Shaping a nanobody against a bacterial cytoplasmic protein

A tyrosine lies in a strand near the C-terminus of the target, a bacterial cytoplasmic protein, with hydrophobic residues before it and two aspartates after it.

The target sequence is: MSECFRVRVECYAGYRGEEAPRRFTLGEKSTEVEEVLDRWLAPDHRYFKVRDPEGATYIMRQDVESQSWELILYDDGNA

The binder, a nanobody, starts as: DVQLVESGGGLVQPGGSLRLSCAASGFTLSRVVMGWFRQAPGKEREFIGAILGSRGITYYAVSEKGRFTISRDNSKNTLYLQMNSLRPEDTAVYYCAANPGGLVSSSSSAFDYWGQGTLVTVSS

Backbone model:
Amino acid sequence: MSECFRVRVECYAGYRGEEAPRRFTLGEKSTEVEEVLDRWLAPDHRYFKVRDPEGATYIMRQDVESQSWELILYDDGNA
Amino acid sequence: DVQLVESGGGLVQPGGSLRLSCAASGFTLSRVVMGWFRQAPGKEREFIGAILGSRGITYYAVSEKGRFTISRDNSKNTLYLQMNSLRPEDTAVYYCAANPGGLVSSSSSAFDYWGQGTLVTVSS
């Protein structure tokens, strides 16, 4: 049973039709994605490392089968 | 040294409210993931919710459904849990916890630092 934090992610389609996060909502708070720092693919998940406008970084993963998203890592960054 | 000290527990009647405090020292709580857990007699620790870093994003276990609110006062380096509409099944020792390592999880194993707990008893 997964104990990760579920998030709702809004994406935009990239140049080649690949989706990338632009905003995500955890609980009741939405956070804008200022920059996608990294992305990678595992057999069952797509991972995105993103930065918000205040410098915090997040790793989110999308389950390939269900298309649901989870926040798995948070770094407050430059605070 | 990292320390977390919970306070504010006590006896309260069903339907009542109680605010717990968690004073942190040795680190800045607004820079890490802070969480609240509870443990009823004979049960494992149960995740209540968390607040993430300087942005203050809160996340709650589904079972708490709006009765509990996590907040903090950064100037006092203190985390709070406001509990409303209390029921006898909320009787437990309540713990605050810190996860400076960045792993986001509701599992107690993801939190490195723990307070000693404060007892909340809800009974007539």
């Amino acid at each position: 049973m997964s104990e990760c934090f579920r998030v709702r992610v809004e994406c935009y389609a990239g140049y080649r039709g690949e989706e990338a996060p632009r905003r995500f909502t955890l609980g009741e708070k939405s956070t804008e994605v200022e920059e996608v720092l990294d992305r990678w693919l595992a057999p069952d998940h797509r991972y995105f490392k993103v930065r918000d406008p205040e410098g915090a970084t997040y790793i989110m993963r999308q389950d390939v089968e269900s298309q649901s998203w989870e926040l798995i890592l948070y770094d407050d960054g430059n605070a | 040294d990292v320390q977390l000290v919970e306070s504010g527990g006590g006896l309260v009647q069903p339907g009542g409210s109680l605010r717990l405090s968690c004073a942190a020292s040795g680190f800045t709580l607004s820079r890490v993931v802070m969480g609240w857990f509870r443990q009823a007699p004979g049960k494992e620790r149960e995740f209540i919710g968390a607040i993430l870093g300087s942005r203050g994003i809160t996340y709650y276990a589904v079972s708490e459904k709006g009765r509990f609110t996590i907040s903090r006062d950064n100037s006092k380096n203190t985390l709070y849990l406001q509990m409303n509409s209390l029921r006898p099944e909320d009787t437990a020792v309540y713990y605050c916890a810190a996860n400076p390592g960045g792993l986001v999880s509701s599992s107690s194993s993801a939190f490195d630092y723990w307070g000693q707990g404060t007892l909340v008893t809800v009974s007539s």

Numbering is sequential along each chain, with no antibody scheme, which makes that tyrosine Tyr74. Every structure and change in binding described here is computed rather than measured. Each mutant is built on the template, the best design so far. The first template has no reliable placement on the target.

The first mutant carries S54V in CDR2 and S106V in CDR3, and the predicted verdict is an equivalent binder. Val54 makes a backbone hydrogen bond to target Asp76, while Val106 rests against target Ser2, Glu3 and Phe5. These contacts bring no clear advantage, so the template stays.

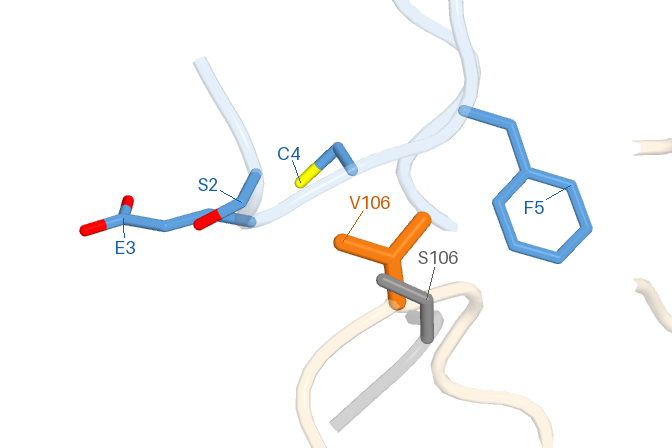
S106V beside target Ser2, Glu3 and Phe5, with the old side chain gray, the new one orange and target residues blue. Each close-up shows one of several predicted models, with close polar atoms joined by dashes; the description keeps to bonds found in a majority of the models.

Introducing V104I and S106Y into CDR3 leaves the predicted affinity about the same. Neither template nor mutant settles convincingly on the target, so there are no contacts to interpret. Both edits are dropped.

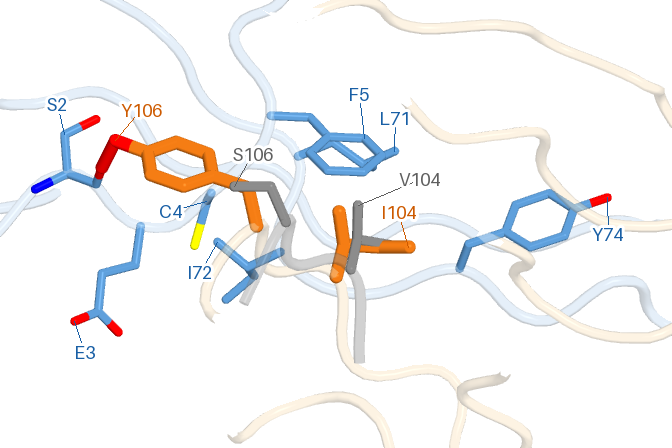
V104I and S106Y with target Glu3, Phe5, Ile72 and Tyr74.

Should G102T and S105A be adopted in CDR3, the target is expected to be held more tightly. A defined complex appears, in which Thr102 lies against target Leu73, Tyr74 and Asp75 and pairs its backbone with that of Tyr74. Ala105 only grazes target Glu3 and Phe5. Threonine favors an extended backbone and may steady the pairing, though the edits are not separated here. This mutant becomes the template.

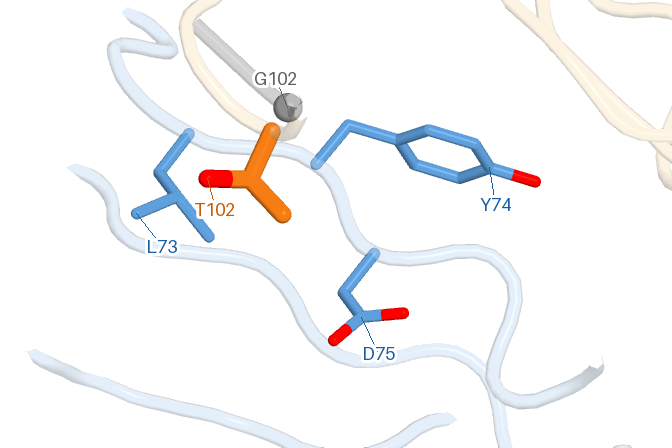
G102T with target Leu73, Tyr74 and Asp75.

For R31L in CDR1, the predicted verdict is an impaired binder. Arg31 donates a hydrogen bond to the backbone of Ala79, the target's last residue. A leucine side chain cannot, which may explain why the mutant's placement becomes uncertain. Arg31 stays.

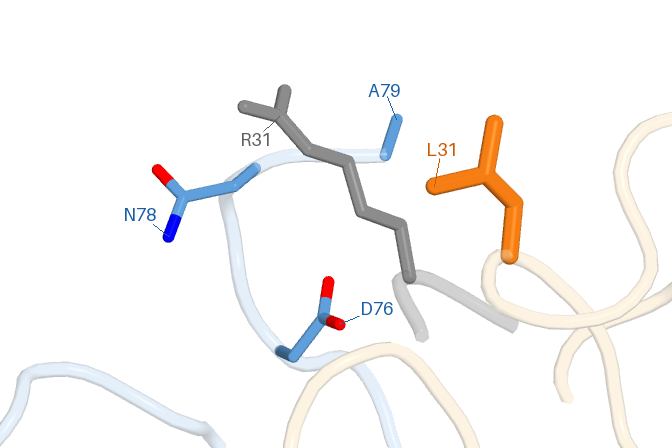
R31L with target Asp76, Asn78 and Ala79.

Introducing R55G and V104L sharply lowers the predicted affinity. In the template, Arg55 of CDR2 forms salt bridges with target Asp52 and Glu54. Val104 nestles among target Phe5 and Leu71 through Tyr74, pairing its backbone with Ile72. The mutant has no dependable placement and is discarded. Lost charge, a poorly fitting leucine or both could be responsible.

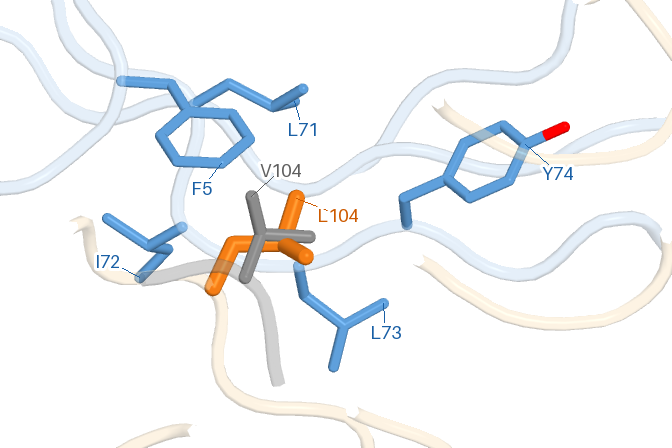
V104L with target Phe5 and Leu71 through Tyr74.

With V33I in CDR1 and T58I in CDR2, the target is expected to be held more tightly. Position 33 still only brushes target Tyr74, and position 58 skims target Leu26, Gly27 and now Glu28. Elsewhere, binder Val62 meets target Arg6. These small changes do not clearly explain the gain, but both edits enter the template.

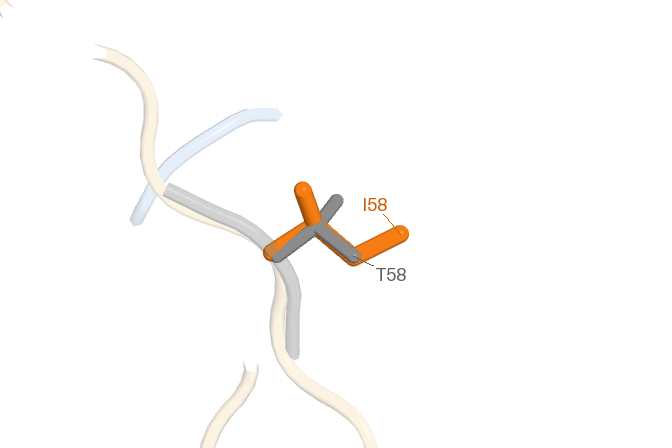
T58I, with no target residue near enough to be drawn.

For A105S and S106K, the predicted verdict is an improved binder. Position 105, serine again, remains at the margin. Lys106 keeps the backbone pairing with target Glu3 and trades serine's additional hydrogen bond for packing against Glu3 and Phe5, while binder Val62 leaves target Arg6. A long, positive side chain plausibly suits this aromatic and acidic patch. Both edits are carried forward.

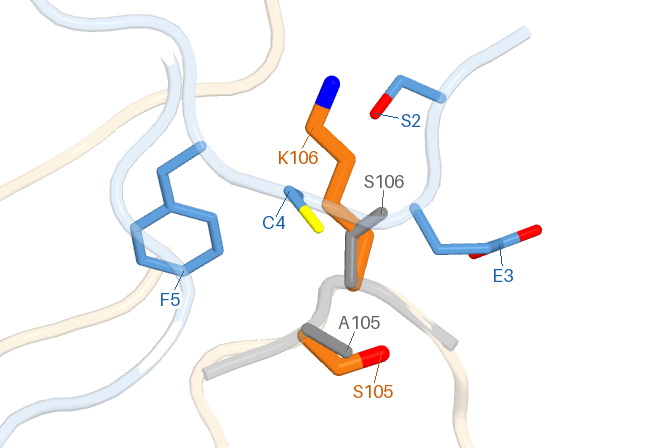
S106K and A105S with target Ser2 through Phe5.

Introducing R55G and K106G greatly decreases the predicted affinity. Gly55 loses the salt bridges to target Asp52 and Glu54, and Gly106 keeps only its backbone bond to target Glu3. New contacts elsewhere, including binder Phe47 against target Glu3, apparently cannot replace the two long, charged side chains. The template stands.

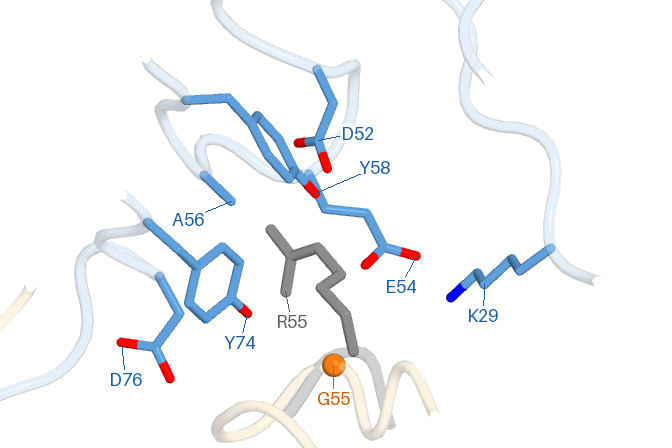
R55G with target Lys29, Asp52, Glu54 and Tyr74.

Should G53S and R55I be adopted, the target is expected to be held far more weakly. Gly53 sits lightly beside target Tyr74 and Asp76, where a side chain might crowd, and isoleucine cannot make the salt bridges of Arg55. With no trustworthy placement for the mutant, either cause remains possible. Neither edit is kept.

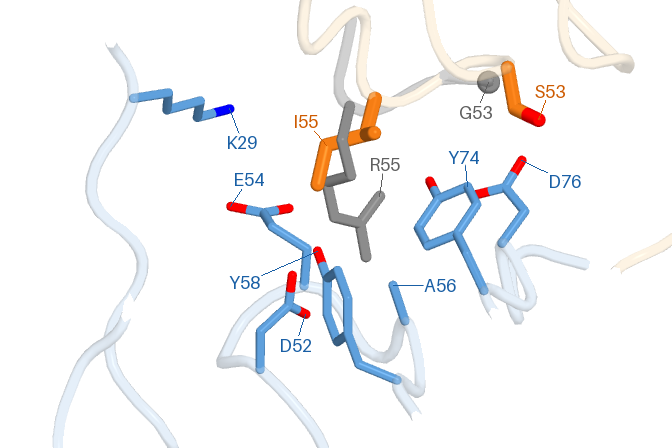
R55I and G53S with target Asp52, Glu54, Tyr74 and Asp76.

For S105P and S107R, the predicted verdict is a severely impaired binder. Both serines make only glancing contact near target Glu3, so lost contacts hardly explain why the complex becomes ill defined. Proline may distort CDR3 between the backbone pairings at positions 104 and 106, or arginine may fit poorly. The serines stay.

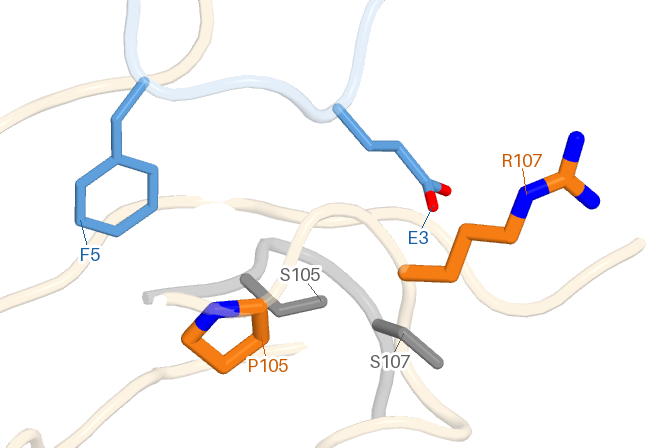
S105P and S107R with target Glu3 and Phe5.

Introducing I58Y and S105W cuts the predicted affinity steeply. Tyr58 is as peripheral as the isoleucine it replaces, while Trp105 presses on target Glu3 and binder Arg55 gains a hydrogen bond to the backbone of target Asp76. The contacts do not account for the loss, and they show that added contact need not help. The template is unchanged.

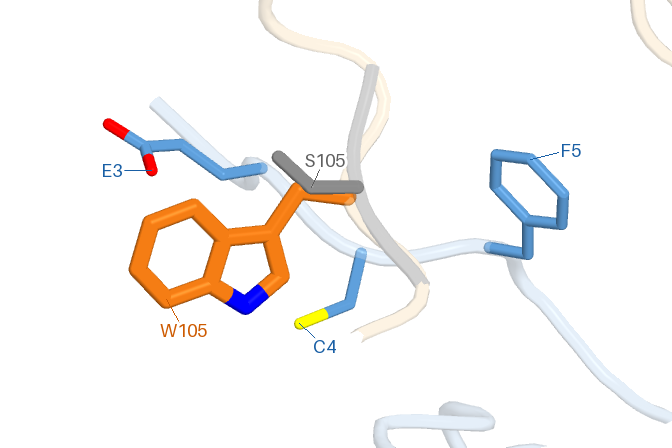
S105W with target Glu3, Cys4 and Phe5.

With L52V and V104G, the expected hold on the target is much weaker. Leu52 of CDR2 and Val104 of CDR3 both lean on target Phe5 and Tyr74 in the template. Shortening them probably leaves those rings poorly covered, although the mutant cannot be placed with confidence. It is set aside.

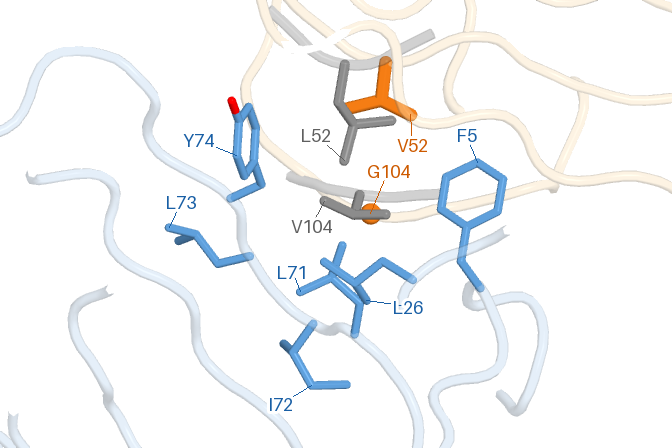
V104G and L52V with target Phe5, Leu26, Ile72 and Tyr74.

For L52K and I58L, the predicted verdict is a much poorer binder. The mutant again lacks a clear placement. Since Ile58 scarcely reaches the target, the likelier cause is the cost of burying a charge where Leu52 meets target Phe5 and Tyr74, but the paired edits leave this unproven. Both are dropped.

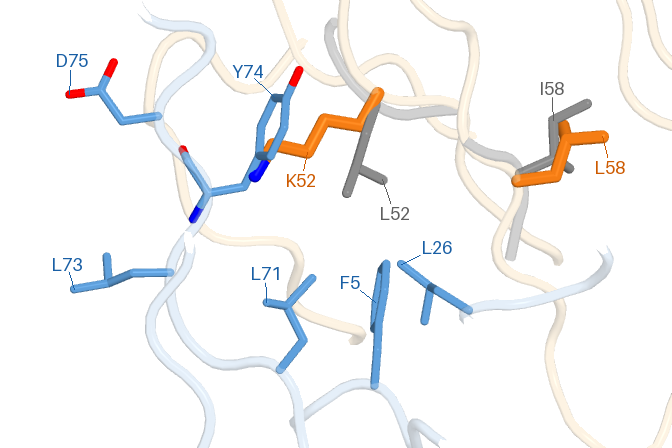
L52K and I58L, laid onto the template's pose, with target Phe5, Leu26 and Tyr74.

Introducing I57W into CDR2 increases the predicted affinity. Ile57 reaches only target Leu26 and Lys29. Trp57 keeps those neighbors, adds target Phe24, Ser30, Thr31, Tyr58 and Tyr74, and hydrogen bonds to Tyr58. The broad indole ring, with its NH donor, seems to fill an aromatic hollow that isoleucine cannot span. Binder Arg31 also settles against target Ala79. This mutant becomes the template.

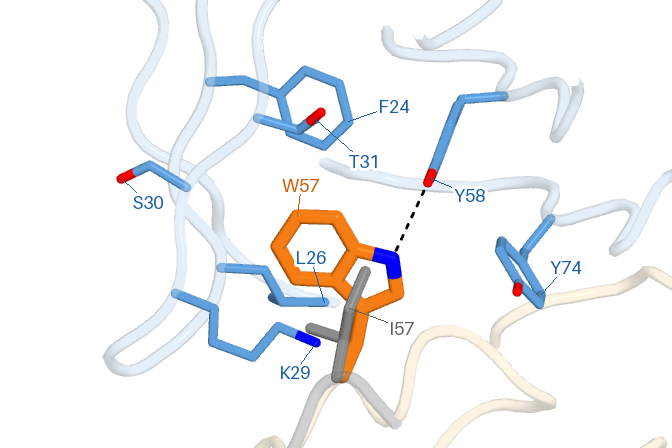
I57W with target Phe24, Leu26, Lys29, Tyr58 and Tyr74.

Should W57I and T102G be adopted, the target is expected to be held far more weakly. Position 57 retreats to target Leu26 and Lys29. Gly102 retains its backbone bond to target Tyr74 but loses the packing along Leu73 to Asp75. The loss exceeds the earlier gain from tryptophan alone, suggesting that threonine also contributes. The template keeps both residues.

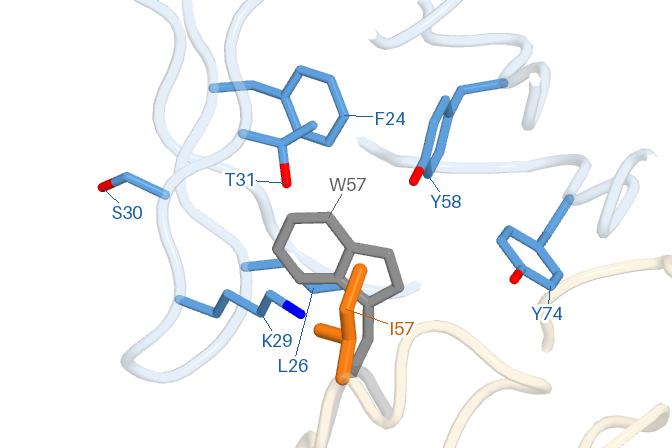
W57I with target Phe24, Leu26, Lys29, Tyr58 and Tyr74.

For R55K and G56A, the predicted verdict is an equivalent binder. Like arginine, Lys55 bridges to target Asp52 and Glu54 and lies against Tyr74, while position 56 merely brushes target Lys29 before and after. Either long, positive side chain appears to serve at position 55. The template stays as it is.

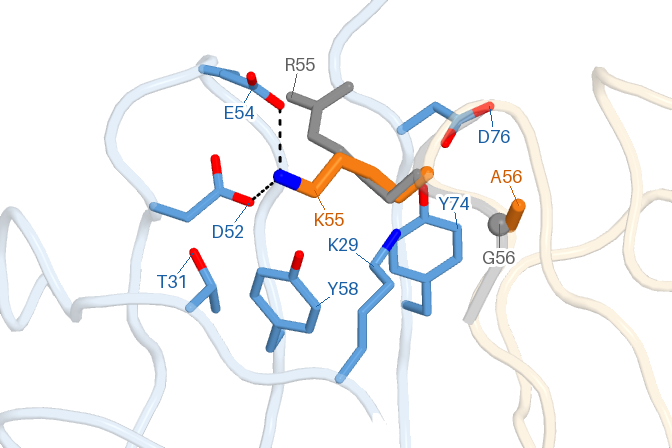
R55K and G56A with target Lys29, Asp52, Glu54 and Tyr74.

The best design overall carries V33I, I57W, T58I, G102T and S106K. It is predicted to bind far better than the start, with a confidently modelled interface.

Its sequence is: DVQLVESGGGLVQPGGSLRLSCAASGFTLSRVIMGWFRQAPGKEREFIGAILGSRGWIYYAVSEKGRFTISRDNSKNTLYLQMNSLRPEDTAVYYCAANPGTLVSKSSSAFDYWGQGTLVTVSS

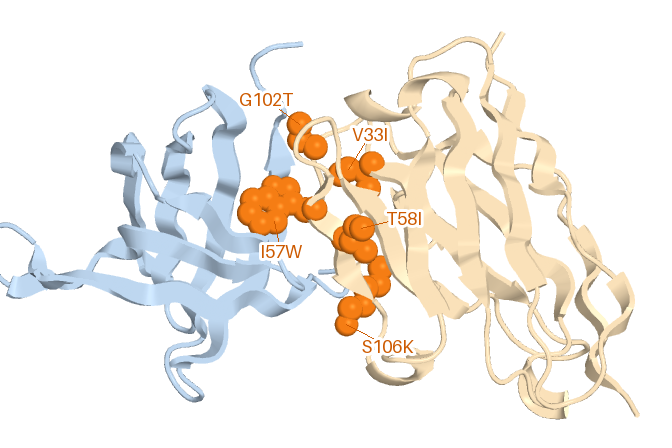
The whole final complex, with the target pale blue, the binder pale orange and side chains that differ from the start as orange spheres.

The predictions favor a binder that covers target Phe5 and Tyr74 with nonpolar side chains, here Leu52 and Val104, supported on Phe5 by binder Phe47, Ala50 and Tyr59. They favor a CDR3 whose backbone pairs with target Tyr74, Ile72 and Glu3, through a beta-branched Thr102, a compact Val104 and a long Lys106. In CDR2, they favor tryptophan at position 57 for the hollow beside target Phe24 and Tyr58, and arginine or lysine at position 55 opposite target Asp52 and Glu54. In CDR1, arginine is preferred to leucine at position 31, where it reaches the target's tail.

The predictions argue against removing the charge at binder position 55, shrinking or charging the hydrophobic center, and placing proline or a bulky ring at position 105. These cautions come from paired edits, so they are less certain than the preferences for Trp57 and Arg31, each of which is tested alone.